Q: The target is a DUF1905 domain-containing protein from Actinomycetes.

Target sequence: MRFTFTNELWRWAARRELWTFVTLSPEADDQIVAMVGDMTNGWGSIRVDARVGQTSFRTSIFPAGDQGAYVLPVKRAVRDAEGLELGVRVTAEIVLVDF

Starting nanobody: EVQLVESGGGLVQPGGSLRLSCAASGFDISDYFMSWVRQAPGKGLEWIGTIFDARVIRYNPSLKSLVTISRDNSKNTLYLQMNSLRAEDTATYYCAAISLATIIGGSRKYDYWGQGTTVTVSS

The two are predicted to dock like this:
């Protein structure tokens, strides 16, 4: 099942590492929570195949956004390939893997 | 050397409350995503919740109304407050830590686990 969302690229400023994320939209987050709400053996992260622009990558979403929403990490290699800067709106497409 | 040490377990009556602590050493918990996980006798691991910072905490929906996770970065300690305890909450409770690099790399394994603290809910 494929989920698409658009949100701003933000950085976790409290760390020396420059990790950057896009928070899932409320609609995508609600659909995923409803689908995986019976998870009993994990730490809440979900492996995904993601696409941003022309770039595909595998990573995990995890609940670190405002009010616990899932966030999608957007690595520097992806940001460089797509010319993304902090604060721009990013459209991402994800597919849950090994769910 | 990295250690996670849970404490605060013990015998508690049904309907009671209990606060568990997880003291970390060898790393700064503010740099990690911290989770509570429990295992009832003869059962698999059950995720309770994860704290990413004071504003971002996620709970297992089936436990959300019964538990509160917090942390005190100055004491490098993670907490689990449990209320209205029931016999089915009898379990060993573990804290666990995972780095952002591990999550982003797609691994589902926690970097560090504690030894666990046992909670028994019984009359």
């Amino acid at each position: 099942m494929r989920f698409t969302f658009t949100n701003e690229l933000w950085r976790w400023a409290a760390r020396r590492e420059l990790w950057t994320f896009v928070t899932l939209s409320p609609e995508a987050d609600d659909q995923i929570v409803a689908m995986v709400g019976d998870m009993t053996n994990g730490w809440g992260s979900i492996r995904v195949d993601a696409r941003v622009g022309q770039t595909s990558f595998r990573t995990s979403i995890f609940p670190a956004g405002d009010q616990g929403a899932y966030v999608l990490p957007v690595k520097r290699a992806v940001r460089d390939a797509e010319g993304l800067e902090l604060g721009v709106r990013v459209t991402a497409e994800i597919v849950l893997v090994d769910f | 050397e990295v250690q996670l040490v849970e404490s605060g377990g013990g015998l508690v009556q049904p309907g009671g409350s209990l606060r568990l602590s997880c003291a970390a050493s060898g790393f700064d918990i503010s740099d990690y995503f911290m989770s509570w996980v429990r295992q009832a006798p003869g059962k698999g691991l059950e995720w309770i919740g994860t704290i990413f910072d004071a504003r971002v905490i996620r709970y297992n929906p089936s436990l959300k109304s019964l538990v509160t996770i917090s942390r005190d970065n100055s004491k490098n300690t993670l907490y689990l407050q449990m209320n209205s305890l029931r016999a089915e909450d009898t379990a060993t409770y573990y804290c666990a830590a995972i780095s952002l690099a591990t999550i982003i790399g797609g691994s589902r394994k926690y970097d560090y686990w504690g030894q666990g603290t046992t909670v028994t809910v019984s009359s």

A: All the structures are computer models, and every effect on binding is predicted from them rather than measured.

Q: What do the binder swaps Asp53Glu and Arg108Lys do?

A: Asp53 in CDR2 only grazes target Trp12, and Arg108 in CDR3 brushes target Trp43, Ser45, Ile46 and Asp98. Predicted affinity rises, and this mutant becomes the working design. Glu53 lies against Trp12 and hydrogen-bonds to it, while Lys108 hardly meets the target. Glutamate's longer reach may help, but the two swaps cannot be separated here.

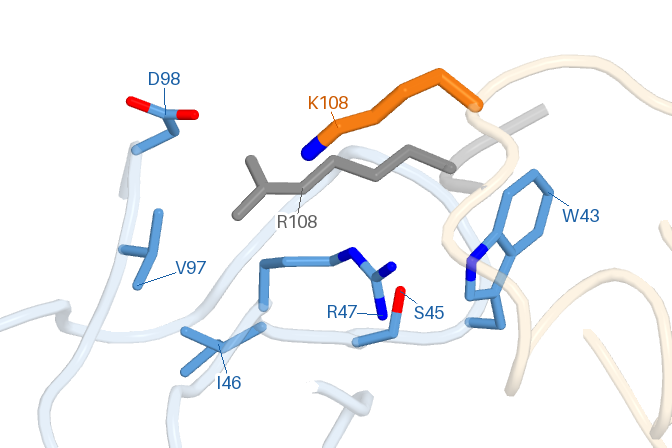
Arg108Lys is shown near target Trp43, Arg47 and Asp98, with the old side chain gray, the new one orange and target residues blue. Here and below, any dashes link polar atoms that lie close in one sampled model; the text goes by what most predictions agree on, which may be fewer bonds.

Q: What about Ala101Glu?

A: Ala101 in CDR3 rests on target Trp19. The mutant ranks worse. Glu101 keeps that contact and forms a salt bridge with target Arg15, but it also approaches target Glu17. Repulsion between the acids may outweigh the new bridge.

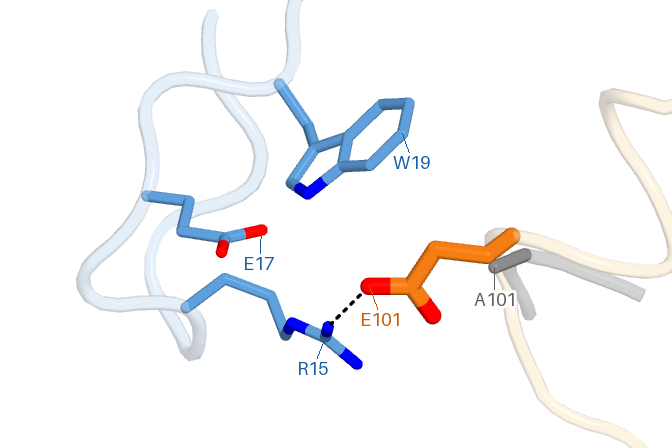
Ala101Glu is shown with target Arg15, Glu17 and Trp19.

Q: How does Lys109Tyr fare?

A: Lys109 in CDR3 makes only glancing contact with target Trp43. Predicted affinity is essentially unchanged, so lysine stays. The tyrosine finds no lasting partner, which suggests that this side chain contributes little to the interface.

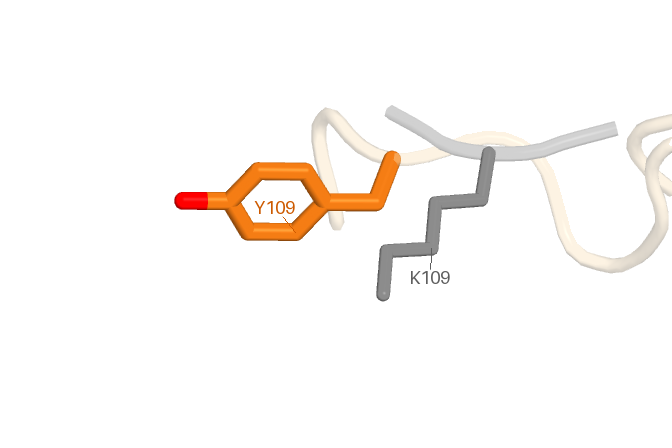
Lys109Tyr is shown with no target residue near enough to draw.

Q: And Ser30Asp, Ile104Leu and Lys108Phe together?

A: Ser30 in CDR1 skims target Arg15, as Lys108 does target Trp43. Ile104 in CDR3 sits against target Trp19 and Pro73, with a backbone hydrogen bond to target Arg47. The calculation disfavors the combination. Leu104 adds target Phe21 and Lys75 as partners, and Phe108 leans on target Arg47 and Ser60. However, binder Ile103 loses a backbone hydrogen bond to Ser60, so the new contacts may come at the cost of the loop's fit.

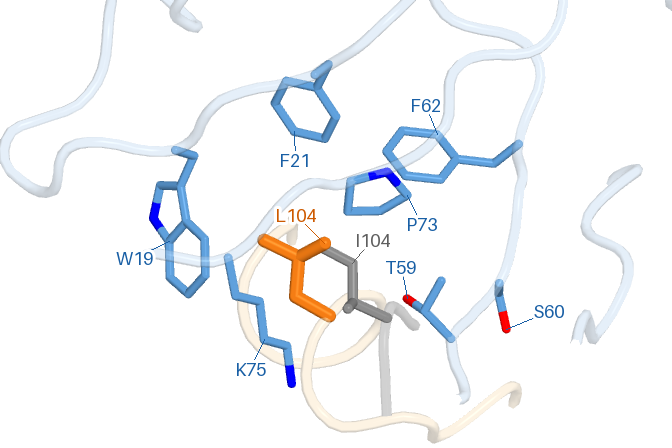
Ile104Leu is shown with target Trp19, Phe21, Pro73 and Lys75.

Q: What happens with Thr50Tyr, Ile98Tyr and Ile103Trp?

A: All three sit by target Trp43. Thr50 in CDR2 just reaches it, while Ile98 and Ile103 in CDR3 press against it. Ile103 also contacts target Phe62 and hydrogen-bonds through its backbone to target Ser60. This mutant ranks far worse, and it cannot be placed reliably on the target. Three large rings probably overcrowd the space around Trp43.

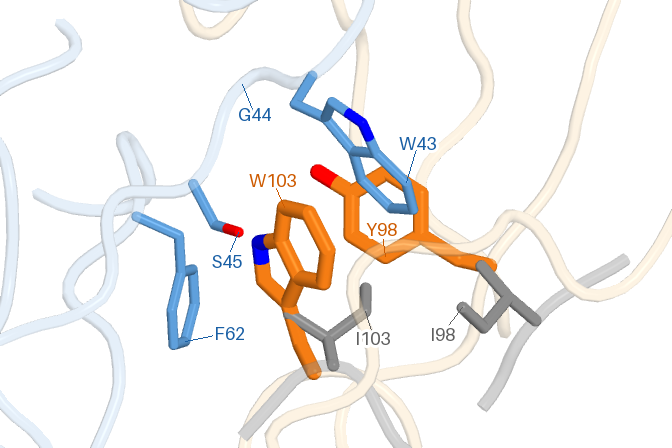
Ile103Trp and Ile98Tyr are shown with target Trp43, Gly44, Ser45 and Phe62.

Q: What comes of Glu53Arg with Ile104Asn?

A: Glu53 engages target Trp12, and Ile104 covers target Trp19 and Pro73. Predicted affinity falls sharply. No dependable binding arrangement emerges, so there are no new contacts to interpret. The charge reversal could be responsible, as could placing a polar amide against a hydrophobic patch.

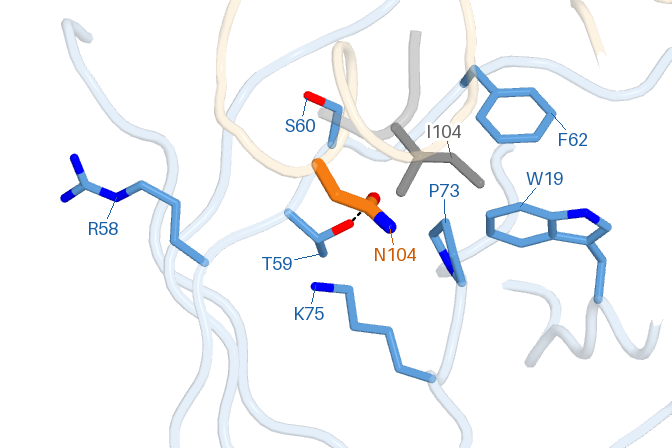
Ile104Asn is shown with target Trp19, Thr59 and Pro73.

Q: What does Ile103Gly do alone?

A: Ile103 spans target Trp43 and Phe62. The swap is strongly disfavored by the calculation, and the binder's placement becomes uncertain. Glycine removes the hydrophobic side chain and makes the backbone more flexible, which plausibly unsettles both the aromatic contacts and the hydrogen bond to target Ser60.

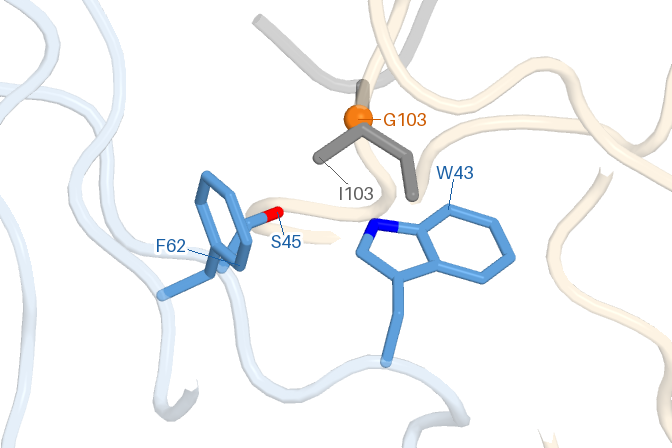
Ile103Gly is laid onto the earlier design's pose beside target Trp43, Ser45 and Phe62.

Q: How about Ala54Pro and Ile104Ala?

A: Ala54 in CDR2 has no consistent partner, while Ile104 meets target Trp19, Pro73 and Arg47. The pair ranks better, and both swaps enter the working design. Ala104 still reaches Trp19 and Pro73, and its backbone now bonds to target Thr59. Pro54 lightly brushes target Trp12 and Ala14. Binder Trp47 and Thr50 gain contact with target Trp43, although binder Glu53 lets go of Trp12. Alanine may let CDR3 settle differently, or proline may stiffen CDR2.

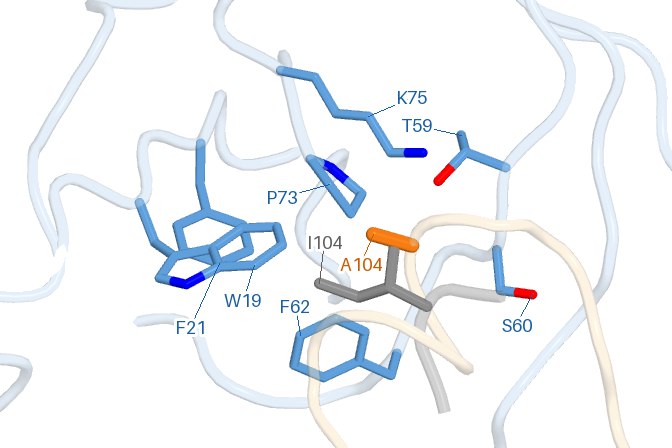
Ile104Ala is shown with target Trp19, Thr59 and Pro73.

Q: What follows from Ile103Val and Lys108Arg?

A: Ile103 contacts target Trp43 and Phe62 and pairs backbone to backbone with target Ser60. Lys108 now lies along target Arg47. Predicted affinity falls. Val103 keeps the same partners, and Arg108 adds a hydrogen bond to the backbone of target Asp98, so the contacts do not explain the drop.

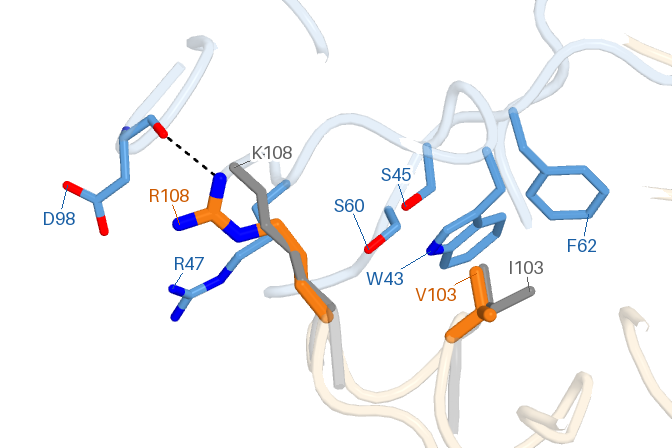
Ile103Val and Lys108Arg are shown with target Trp43, Arg47, Phe62 and Asp98.

Q: And Ser30Asp with Phe33Met?

A: In CDR1, the Ser30 backbone bonds to target Arg15, and Phe33 nestles against target Trp43 and Phe62. The mutant ranks much worse. Asp30 forms a salt bridge with Arg15, but binder Asp31 loses its own, so the bridge merely changes hands. Met33 keeps Phe62 and loses Trp43. Removing a ring from this aromatic cluster is a likely cost, though it is not isolated here.

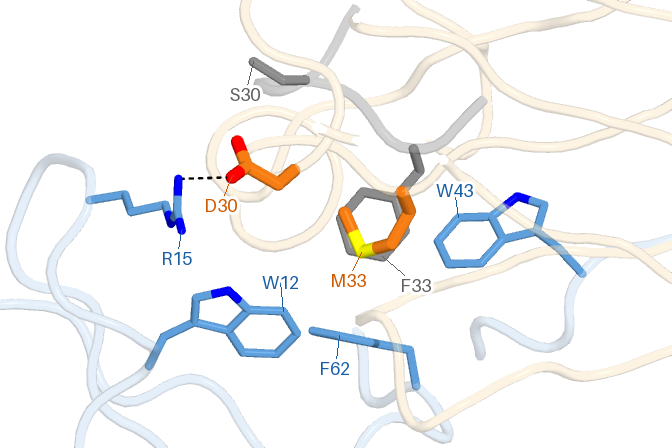
Phe33Met and Ser30Asp are shown with target Trp12, Arg15, Trp43 and Phe62.

Q: What do Arg55Gly and Ile103Val give?

A: Arg55 in CDR2 stretches across target Trp10, Trp12 and Ala64, bonding to the Ala64 backbone. Ile103 holds target Trp43, Ser60 and Phe62. The calculation disfavors this pair. Gly55 makes no stable contact, and Val103 loses the backbone-to-backbone pairing with Ser60 while otherwise staying in touch. Either loss could contribute.

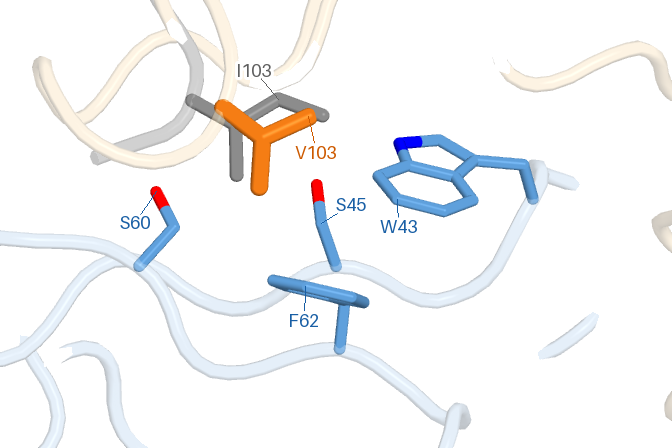
Ile103Val is shown with target Trp43, Ser45, Ser60 and Phe62.

Q: What about Ile103Val, Gly105Asp and Lys108Arg?

A: Ile103 has those same partners, and Lys108 lies along target Arg47. Gly105 in CDR3 scarcely reaches target Arg58, Thr59 and Lys75. Predicted affinity rises, and all three swaps are carried forward. Asp105 forms a salt bridge with Lys75, Val103 retains its contacts, and Arg108 bonds to the backbone of target Asn41, though near the like charge of Arg47. The other two swaps rank worse without Gly105Asp, so the aspartate makes the difference in this setting, probably through its salt bridge.

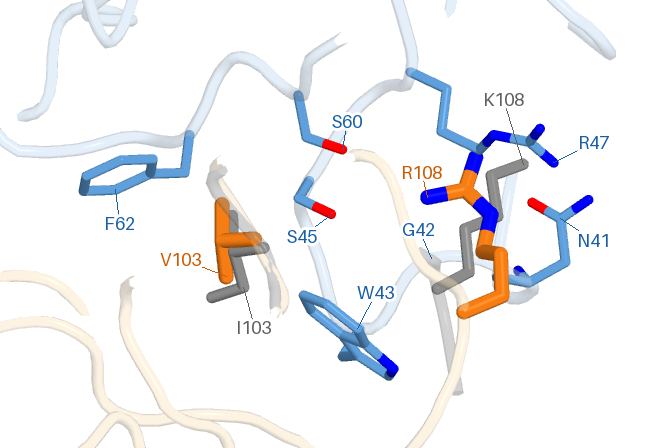
Ile103Val and Lys108Arg are shown with target Asn41, Trp43, Arg47 and Phe62.

Q: How does Tyr110Val turn out?

A: Tyr110 in CDR3 leans on target Trp43. The swap is favored by the calculation and joins the working design. Val110 still contacts Trp43, and binder framework residue Val37 now reaches it too, although binder Val103 no longer does. The smaller hydrophobic side chain may let the tryptophan sit closer to the framework.

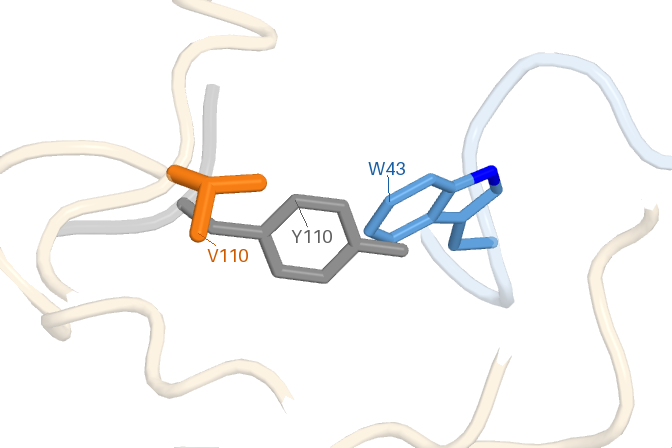
Tyr110Val is shown with target Trp43.

Q: What is the effect of Asp31Asn, Arg58Trp and Ala104Leu?

A: The backbone of Asp31 in CDR1 bonds to target Arg15. Binder Arg58 in CDR2 rests on target Pro63 and bonds to the backbone of target Gly68, while Ala104 meets target Trp19 and Pro73. Predicted affinity falls steeply, and the binder shifts position. Asn31 hydrogen-bonds to Arg15, Trp58 trades Gly68 for target Gly44 and Phe62, and Leu104 loses Trp19. The added bulk may displace the binder, but no single swap can be blamed.

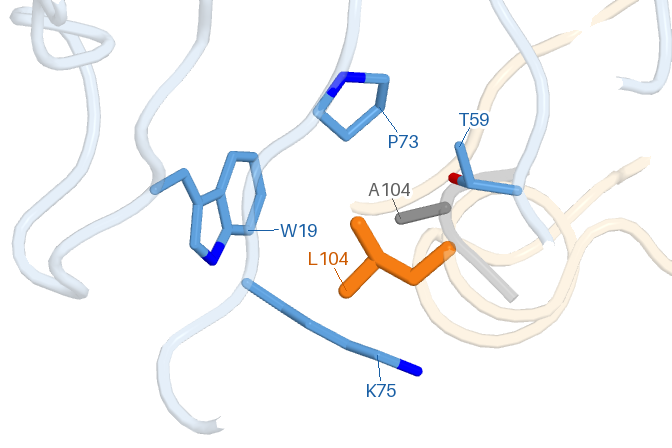
Ala104Leu is shown with target Trp19, Thr59, Pro73 and Lys75.

Q: And Phe33Ile with Gly106Leu?

A: Phe33 now contacts target Trp12 and Phe62, and Gly106 in CDR3 makes a backbone hydrogen bond to target Arg47. The result ranks far worse. Leu106 keeps that bond and adds contacts with target Arg47, Arg58 and Thr59, but Ile33 loses Trp12, and binder Val37 parts from target Trp43. The missing ring may be the problem, or the loop may need glycine's flexibility.

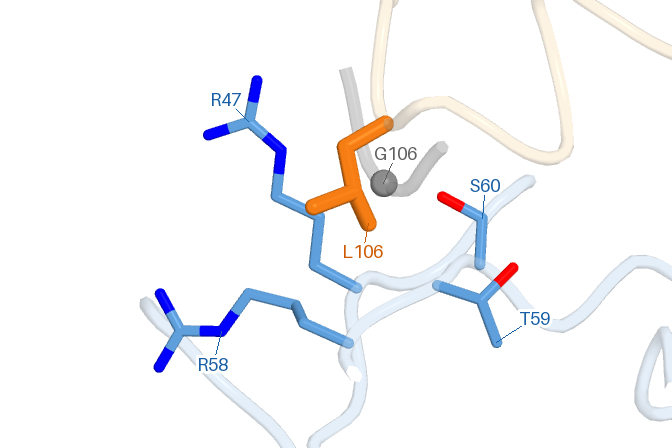
Gly106Leu is shown with target Arg47, Arg58, Thr59 and Ser60.

Q: What does Phe33Pro do?

A: Phe33 again starts against target Trp12 and Phe62. The calculation heavily disfavors the swap. Pro33 holds neither ring, and binder Glu53, Val56 and Arg58 also lose contacts. This suggests that phenylalanine helps seat the neighboring CDR2, although proline may also distort the backbone.

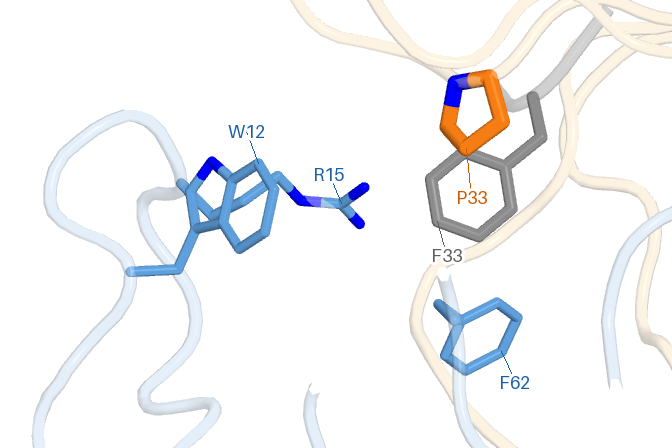
Phe33Pro is shown with target Trp12, Arg15 and Phe62.

Q: Which design ranks best overall?

A: It carries Asp53Glu, Ala54Pro, Ile103Val, Ile104Ala, Gly105Asp and Tyr110Val, with position 108 back to arginine. It ranks far better than the start, and its interface is modelled with confidence.

Final nanobody: EVQLVESGGGLVQPGGSLRLSCAASGFDISDYFMSWVRQAPGKGLEWIGTIFEPRVIRYNPSLKSLVTISRDNSKNTLYLQMNSLRAEDTATYYCAAISLATVADGSRKVDYWGQGTTVTVSS

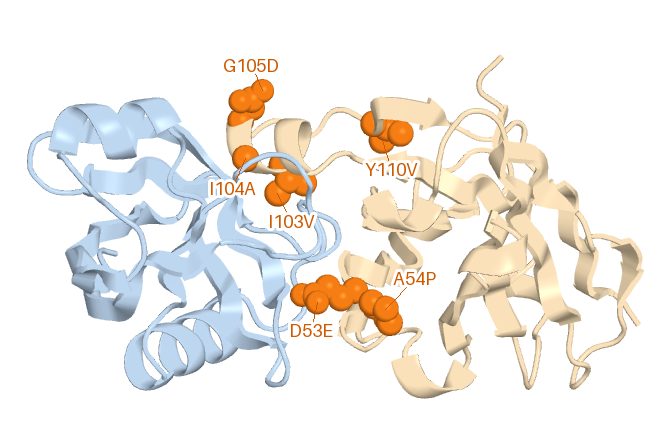
The whole final complex is shown with the target pale blue, the binder pale orange and side chains that differ from the start as orange spheres.

Q: What does this target want from a binder?

A: The predictions favor a close hydrophobic fit around the target's aromatic residues. Target Trp43 is cradled by binder Val37, Trp47, Ile98, Val110 and Trp113, with valine preferred to tyrosine at 110. Target Phe62 is covered by binder Phe33, Phe52, Leu100 and Val103. Every mutant that replaces Phe33 ranks far worse, and position 103 appears to need a branched aliphatic side chain, with its backbone paired to target Ser60. At binder position 104, alanine is enough to meet target Trp19 and Pro73. Beside that core, the predictions favor an acid at binder position 105, facing target Lys75.

They disfavor an acid at binder position 101 near target Glu17, glycine at binder position 103, and several large rings crowded around Trp43. Combinations that put leucine or asparagine at binder position 104, or replace binder Arg55, Arg58 or Gly106, also rank lower, although those swaps are never isolated. Compact side chains that preserve the aromatic contacts and backbone hydrogen bonds generally do better in these predictions than added bulk.